Client: The site on this DUF38 domain-containing protein from Caenorhabditis remanei mixes greasy strand surfaces with acidic side chains. How can a nanobody cover the one while accommodating the other?

The target sequence is MRLFGLNSLLPDLNHQIHVKKLFVHAESPESLQKNLLSILPCLKPKELGNIGVFVEDLDDREPEEALKTVRKIANLEQWKQAEELTTQDCFDDFPSEFLMHFKRFVILASGLREDFLINLRDFFSTSTNFESCTIDSYDLADCTEHLESFCEEVESGDPSIFLFHFKISDNSRKFFEFKIDYNEYVMVIEKKNF

The starting nanobody is DVQLVESGGGLVQAGGSLRVSCAASGRTDDIKTTGWFRQAPGKEREFVAAIMLDFLYSYYADSVKGRFTISRDSAKNTVYLQMNSLKPEDTAVYYCAASDRLFYNGYYPENRYKYWGQGTQVTVSS

Folding the sequences together gives this model.
Amino acid sequence: MRLFGLNSLLPDLNHQIHVKKLFVHAESPESLQKNLLSILPCLKPKELGNIGVFVEDLDDREPEEALKTVRKIANLEQWKQAEELTTQDCFDDFPSEFLMHFKRFVILASGLREDFLINLRDFFSTSTNFESCTIDSYDLADCTEHLESFCEEVESGDPSIFLFHFKISDNSRKFFEFKIDYNEYVMVIEKKNF
Amino acid sequence: DVQLVESGGGLVQAGGSLRVSCAASGRTDDIKTTGWFRQAPGKEREFVAAIMLDFLYSYYADSVKGRFTISRDSAKNTVYLQMNSLKPEDTAVYYCAASDRLFYNGYYPENRYKYWGQGTQVTVSS
Repeated sequence: MRLFGLNSLLPDLNHQIHVKKLFVHAESPESLQKNLLSILPCLKPKELGNIGVFVEDLDDREPEEALKTVRKIANLEQWKQAEELTTQDCFDDFPSEFLMHFKRFVILASGLREDFLINLRDFFSTSTNFESCTIDSYDLADCTEHLESFCEEVESGDPSIFLFHFKISDNSRKFFEFKIDYNEYVMVIEKKNF
Repeated sequence: DVQLVESGGGLVQAGGSLRVSCAASGRTDDIKTTGWFRQAPGKEREFVAAIMLDFLYSYYADSVKGRFTISRDSAKNTVYLQMNSLKPEDTAVYYCAASDRLFYNGYYPENRYKYWGQGTQVTVSS
């Protein structure tokens, strides 16, 4: 079962319900956190695989109160056992340790700055669970220039597709492949073996 | 492949209401976003409204905000645009469009929509 378009709380139920995907939008990060804290405990753990979150407007809020709510959400089994996260290009309001368990990411971005790509690389390098990240971006301008600063370009055989590799460590046969598809306006980052 | 068919266009007096529909068929599971665009005579096609289907989150061009409502009936694979308080400047061919992508903050360029309908004429008389 999927729950779509929950702008409001689930009905009052006396038992957990079976949900595989939860997609939630809110006006602010504070509202999003409150909605997640209200909804997630109503869902059966281990069955929720995909979580999607979308915030309409970002504004400042008290850091201490925000961290208390994030910590409560991160301790829920429904959060810890989910495998895929769909979100915007903001890791600003969540400490990275609360995101380390996700295997797959879908990121919605308006554009891709070099520092953002480096932060993703560093975050994914520390995550043992990471498998792939898809970035849907309105604008992919300069992405090849950004990747050239820290990756090695590899031939793709297609003029609209650019491939870059980043070796994760000398003791590992693992690397990240950044694939830029200018026809589909998407970047895909995958962890691969030599 | 996905096919989109618009219906419900017509002639209406200023201040009136009209609902246009976009029925999707084919491989509809891939559709993530459905939107409406319009093109008035002699003008470029412009964004009207869109809905991110998984989030049921809707967003609107400023010129229609508060007057138009986009909605979805998932059982019928149909997206609706309810147009209220219509003005003569709303006269246009209305196009339904769909994408297999979700977009940042609800706005994205029309070239990111993969599938398009043939359009339905809406005419608002003064």

Consultant: That is the chemical problem, since burying nonpolar surface usually pays, while burying an unpartnered charge costs. Every structure and outcome here is a computational prediction for the interface, with nothing measured. Numbering is sequential along each chain, without an antibody scheme.

Initially, the binder's CDR2 loop lies against the target's F23, H25 and F54, while CDR3 reaches across target L108 toward D136 and E184. Each variant is compared with the incumbent, the best design so far.

Client: What does L to F at position 102 do?

Consultant: It is predicted to be neutral. The binder's leucine touches target L108, and the ring adds F23 and T86, but binder L56 loses target G5. Broader coverage brings no net gain, so the starting design stays.

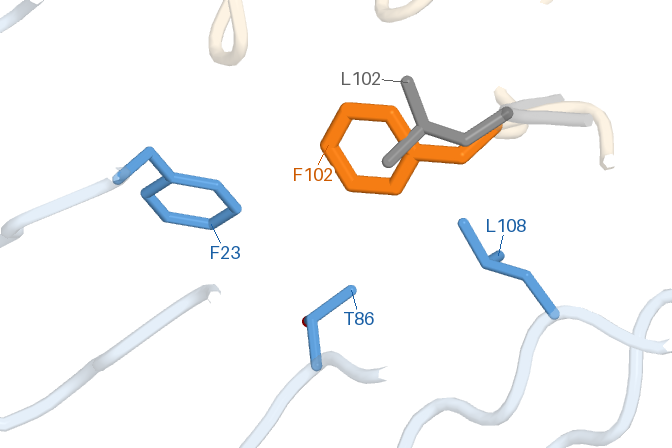
L to F at position 102 beside target F23, T86 and L108, with the old side chain gray, the new one orange and target residues blue. Here and below, any dashes link polar atoms that lie close in one sampled model; the text counts only contacts that most of the models share.

Client: How about L to I at position 53 with Y to F at position 104?

Consultant: Predicted binding is weaker, and the pair is dropped. Binder position 53 hardly meets the target either way. At 104, phenylalanine keeps target L108 and gains F54, but gives up Q88, A109 and S110. That partly polar patch may favor a polar tip, though neither edit is isolated.

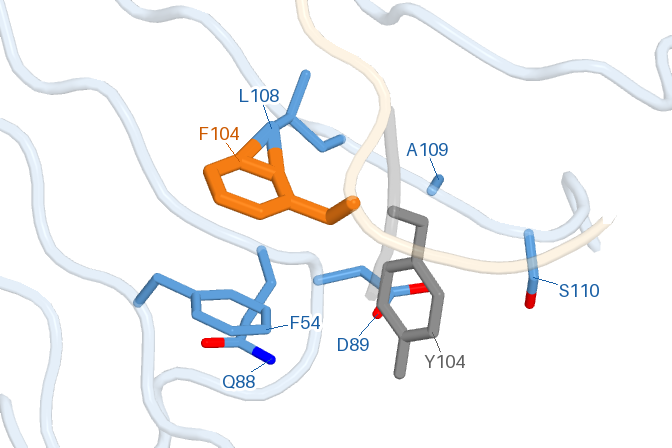
Y to F at position 104, with target F54, Q88, D89, L108, A109 and S110.

Client: And D to F at position 54, in CDR2?

Consultant: This is predicted to diminish binding. The binder's aspartate rests against target F4 and F23, with a backbone hydrogen bond to G5. The phenylalanine variant cannot be placed reliably, so the cause is uncertain, despite neighbors that might seem to invite a ring.

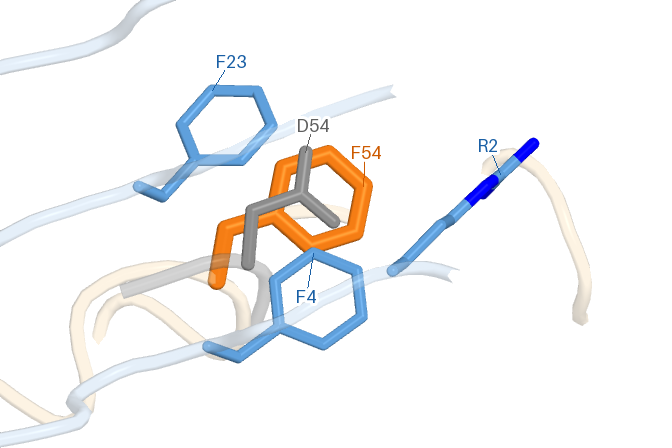
D to F at position 54, near target R2, F4 and F23.

Client: What about L to Y at position 102 with P to L at position 109?

Consultant: Together they are predicted to boost binding, and both enter the incumbent. Binder Y102 extends from target L108 to F23 and T86. L109 lies against target Y138 and Y185, where proline has no lasting contact, and binder N105 also engages S110 and Y138. Phenylalanine at 102 reaches the same residues without benefit, so the hydroxyl or the edit at 109 may matter.

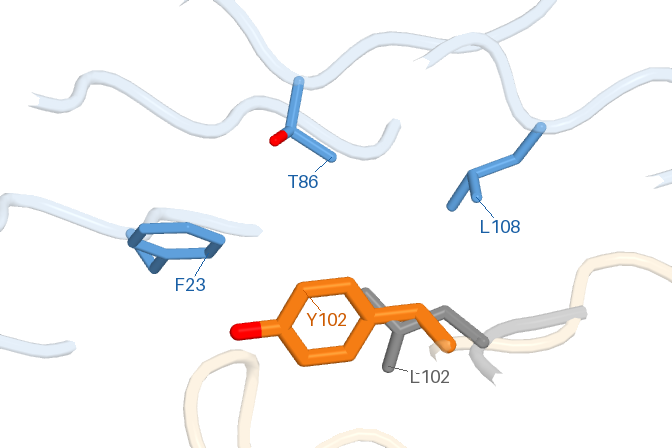
L to Y at position 102, with target F23, T86 and L108.

Client: Suppose we combine L to I at position 53, Y to H at position 59 and R to E at position 101?

Consultant: Predicted binding is far weaker, with no trustworthy placement. In the incumbent, binder L53 and Y59 make little contact, whereas R101 forms a salt bridge with target D136 and a hydrogen bond to the E184 backbone. Glutamate could be repelled by those acids, although the other edits may contribute.

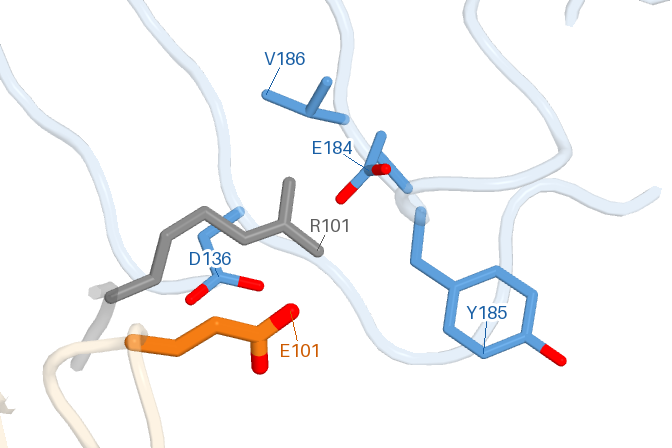
R to E at position 101, among target D136, E184, Y185 and V186.

Client: And R to H at position 101 alone?

Consultant: The edit is predicted to be neutral, so arginine stays. Histidine replaces the salt bridge to target D136 with a hydrogen bond and lets go of E184 and V186. A polar partner for D136 seems sufficient, even without a full positive charge.

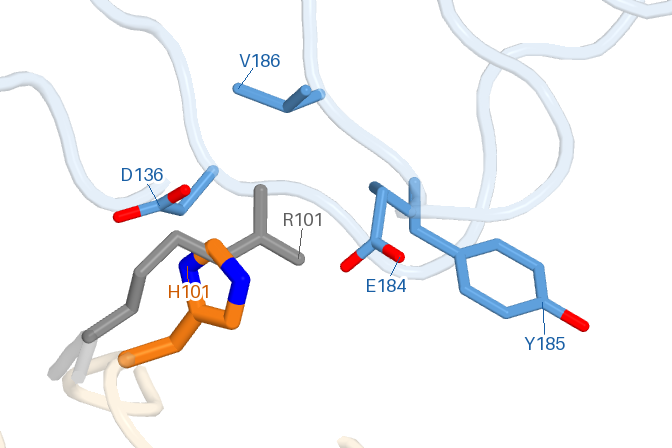
R to H at position 101, with target D136, E184, Y185 and V186.

Client: What happens with F to W at position 55?

Consultant: It is predicted to be deleterious. Binder F55 nestles among target F23, V24, G52, V53, F54 and T86, with a backbone hydrogen bond to H25. Tryptophan keeps those neighbors and adds H25 and L108 packing, but the hydrogen bond is now to the V24 backbone. The larger ring may fit less comfortably despite touching more.

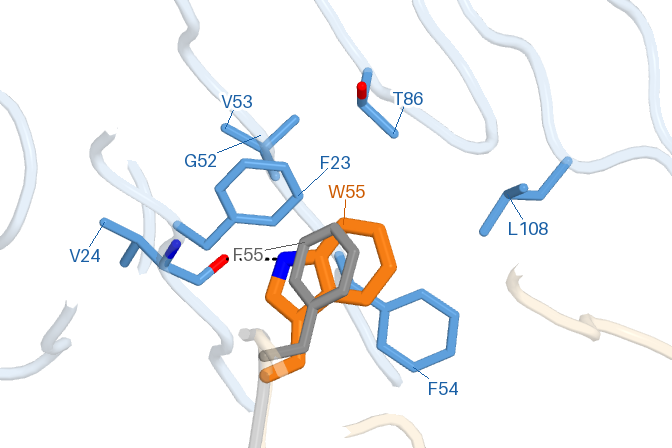
F to W at position 55, amid target F23, V24, G52, V53, F54, T86 and L108.

Client: How does R to H at position 101 fare with N to E at position 105?

Consultant: Predicted binding is essentially unchanged, and neither edit is kept. Binder H101 touches target D136 and V186 without a salt bridge. E105 trades asparagine's hydrogen bonds to the backbone of target S110 and Y138 for a bond to Y138, while resting against both.

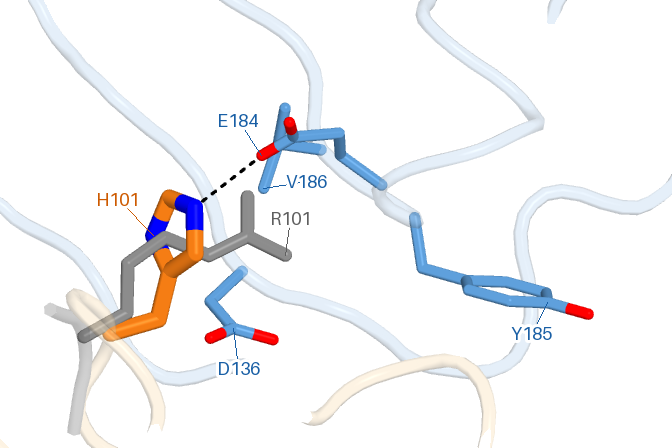
R to H at position 101, beside target D136, E184, Y185 and V186.

Client: And F to T at position 55?

Consultant: That is predicted to diminish binding sharply. No dependable bound arrangement emerges. Small, polar threonine presumably cannot fill the space that the binder's phenylalanine occupies between target F23 and F54.

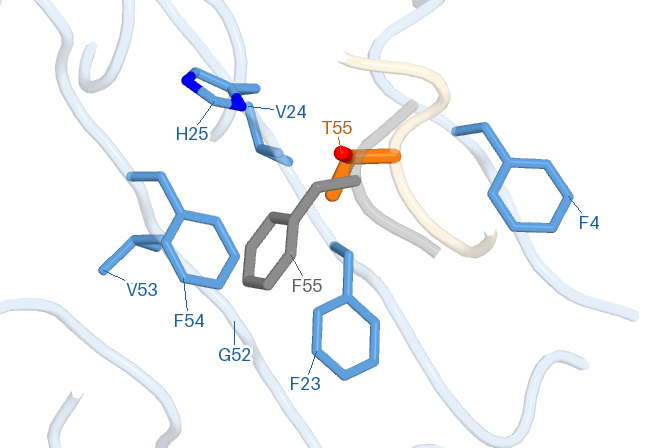
F to T at position 55, with target F4, F23, V24, H25, G52, V53 and F54.

Client: What of L to I at both positions 53 and 56?

Consultant: The pair is predicted to be neutral and is left behind. Binder I53 grazes target F4, and I56 leans on it, where L56 only brushes H25. Meanwhile, binder F55 loses target V24. These look like minor rearrangements at the rim.

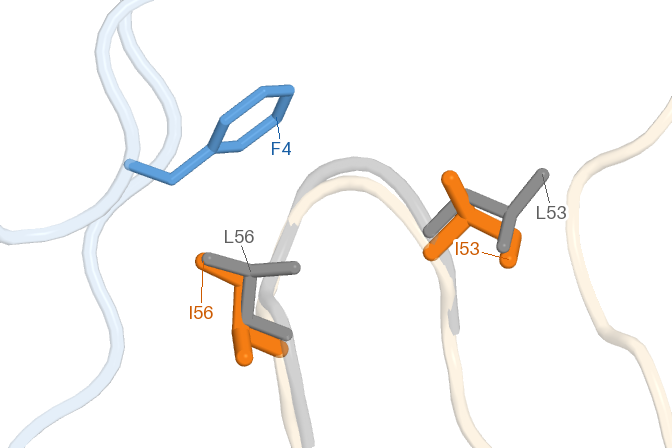
L to I at positions 53 and 56, near target F4.

Client: What about L to E at position 53?

Consultant: Predicted binding stays about level, so leucine remains. It has no persistent target contact, and glutamate only skims target R2 and F4. The position is probably too peripheral for its charge to matter.

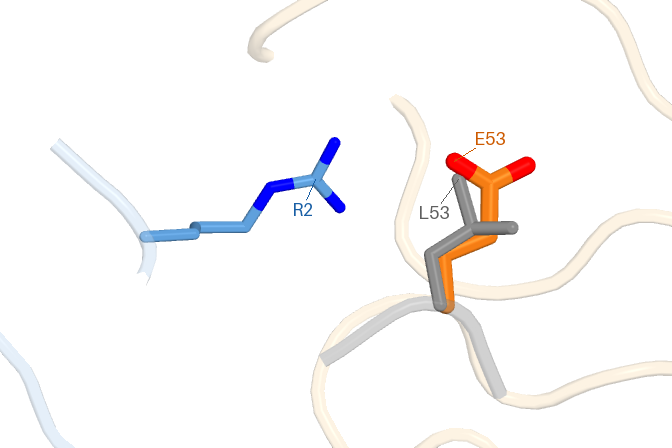
L to E at position 53, near target R2.

Client: And D to V at position 54?

Consultant: Predicted binding is much weaker. Valine keeps the aspartate's contact with target F23 and adds F4, but binder F55 loses target V24 and binder Y102 loses F23. Both nonpolar replacements fare poorly here, suggesting that aspartate's polarity or shape helps seat the loop.

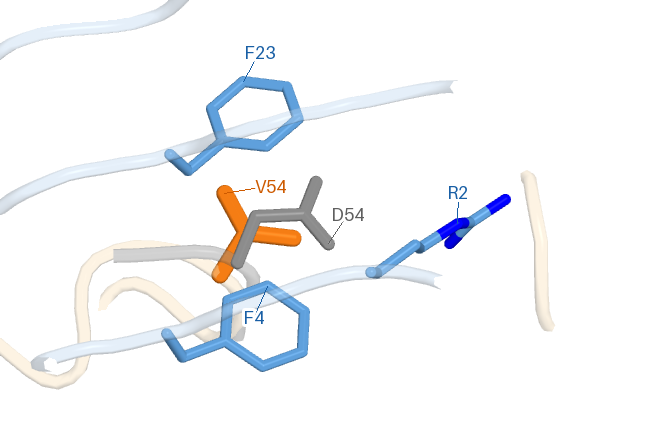
D to V at position 54, with target R2, F4 and F23.

Client: How about I to L at position 31, N to E at position 105 and L to N at position 109?

Consultant: The combination is predicted to be beneficial, and all three join the incumbent. Binder position 31, in CDR1, stays clear of the target. E105 rests on target S110, without asparagine's backbone bonds. N109 gives up target Y185 but adds a hydrogen bond to Y138. That bond may help, though the credit cannot be divided.

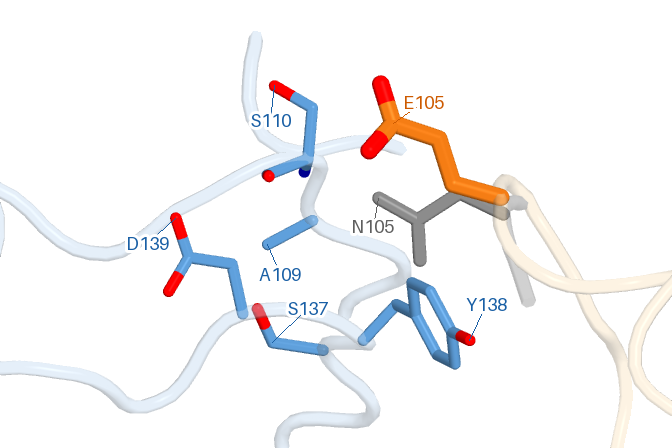
N to E at position 105, with target A109, S110, S137, Y138 and D139.

Client: What comes of L to G at position 56, Y to K at position 104 and N to P at position 109?

Consultant: They are predicted to be neutral overall, so the incumbent stands. Binder position 56 remains marginal. K104 leaves target F54 and S110 but forms a salt bridge with D89, while P109 loses the hydrogen bond to target Y138. A gain and a loss may be cancelling.

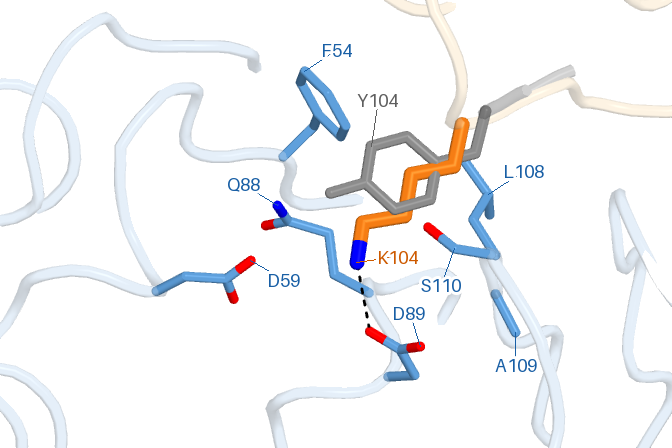
Y to K at position 104, among target F54, D59, Q88, D89, L108, A109 and S110.

Client: And F to Y at position 55?

Consultant: It is predicted to be strongly deleterious, leaving no credible placement. Tyrosine adds only a hydroxyl, but the largely nonpolar pocket around target F23, V53 and F54 may offer it neither room nor a partner.

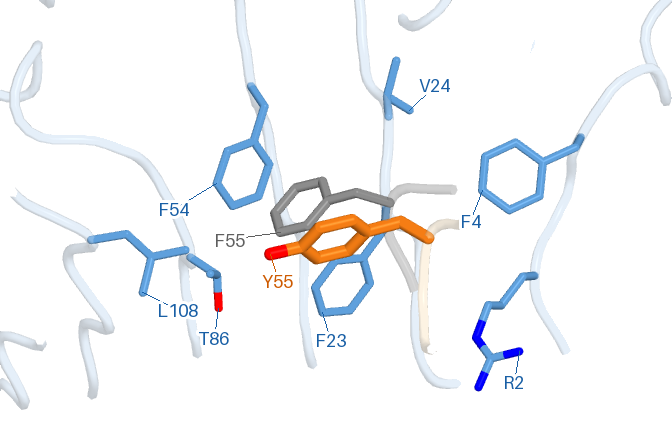
F to Y at position 55, with target R2, F4, F23, V24, F54, T86 and L108.

Client: What does Y to K at position 104 do alone?

Consultant: Predicted binding is stronger, and the lysine is kept. It sheds tyrosine's contacts with target F54 and A109 but retains L108, forms a salt bridge with D89 and hydrogen-bonds to S110. Binder E105 also bonds to target S110. Lysine's greasy stem and charged tip seem to suit this mixed patch, and its earlier companion edits apparently mask the benefit.

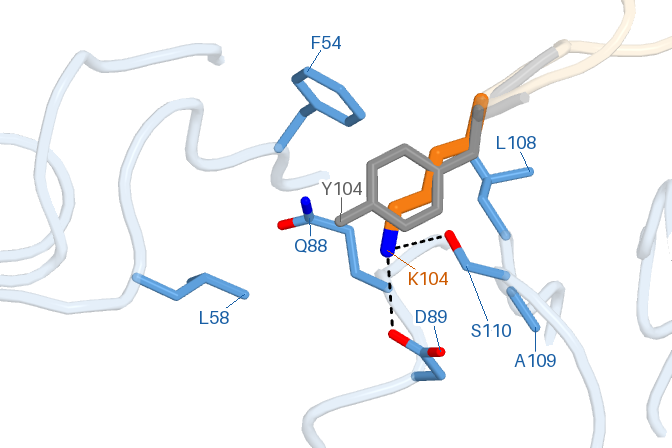
Y to K at position 104, with target F54, L58, Q88, D89, L108, A109 and S110.

Client: Which design is best overall?

Consultant: That last variant, with far stronger predicted binding than the start and a confidently modelled interface. It carries L31, Y102, K104, E105 and N109.

Its sequence is DVQLVESGGGLVQAGGSLRVSCAASGRTDDLKTTGWFRQAPGKEREFVAAIMLDFLYSYYADSVKGRFTISRDSAKNTVYLQMNSLKPEDTAVYYCAASDRYFKEGYYNENRYKYWGQGTQVTVSS

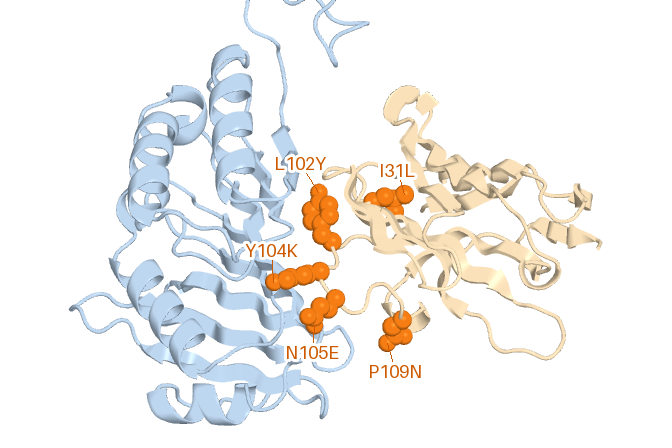
The final complex, with the target pale blue, the binder pale orange and side chains that differ from the start as orange spheres.

Client: So what does this target want from a binder?

Consultant: The predictions favor a snug aromatic anchor with polar partners for the surrounding charges. In CDR2, keep F55 in its pocket and D54, which in the final model forms a salt bridge with target K21. Binder M52 and Y57 cover target F54, though neither is varied.

In CDR3, the predictions favor lysine at 104 for target D89, and arginine or histidine at 101 for target D136, which binder R112 also engages. Binder Y102 over the nonpolar strands, E105 beside target S110 and N109 against target Y138 are supported only in combinations. Binder positions 53 and 56 appear tolerant.

Avoid a larger, smaller or hydroxylated side chain at 55, nonpolar replacements at 54 and probably an acid at 101. Extra contacts alone do not ensure stronger predicted binding.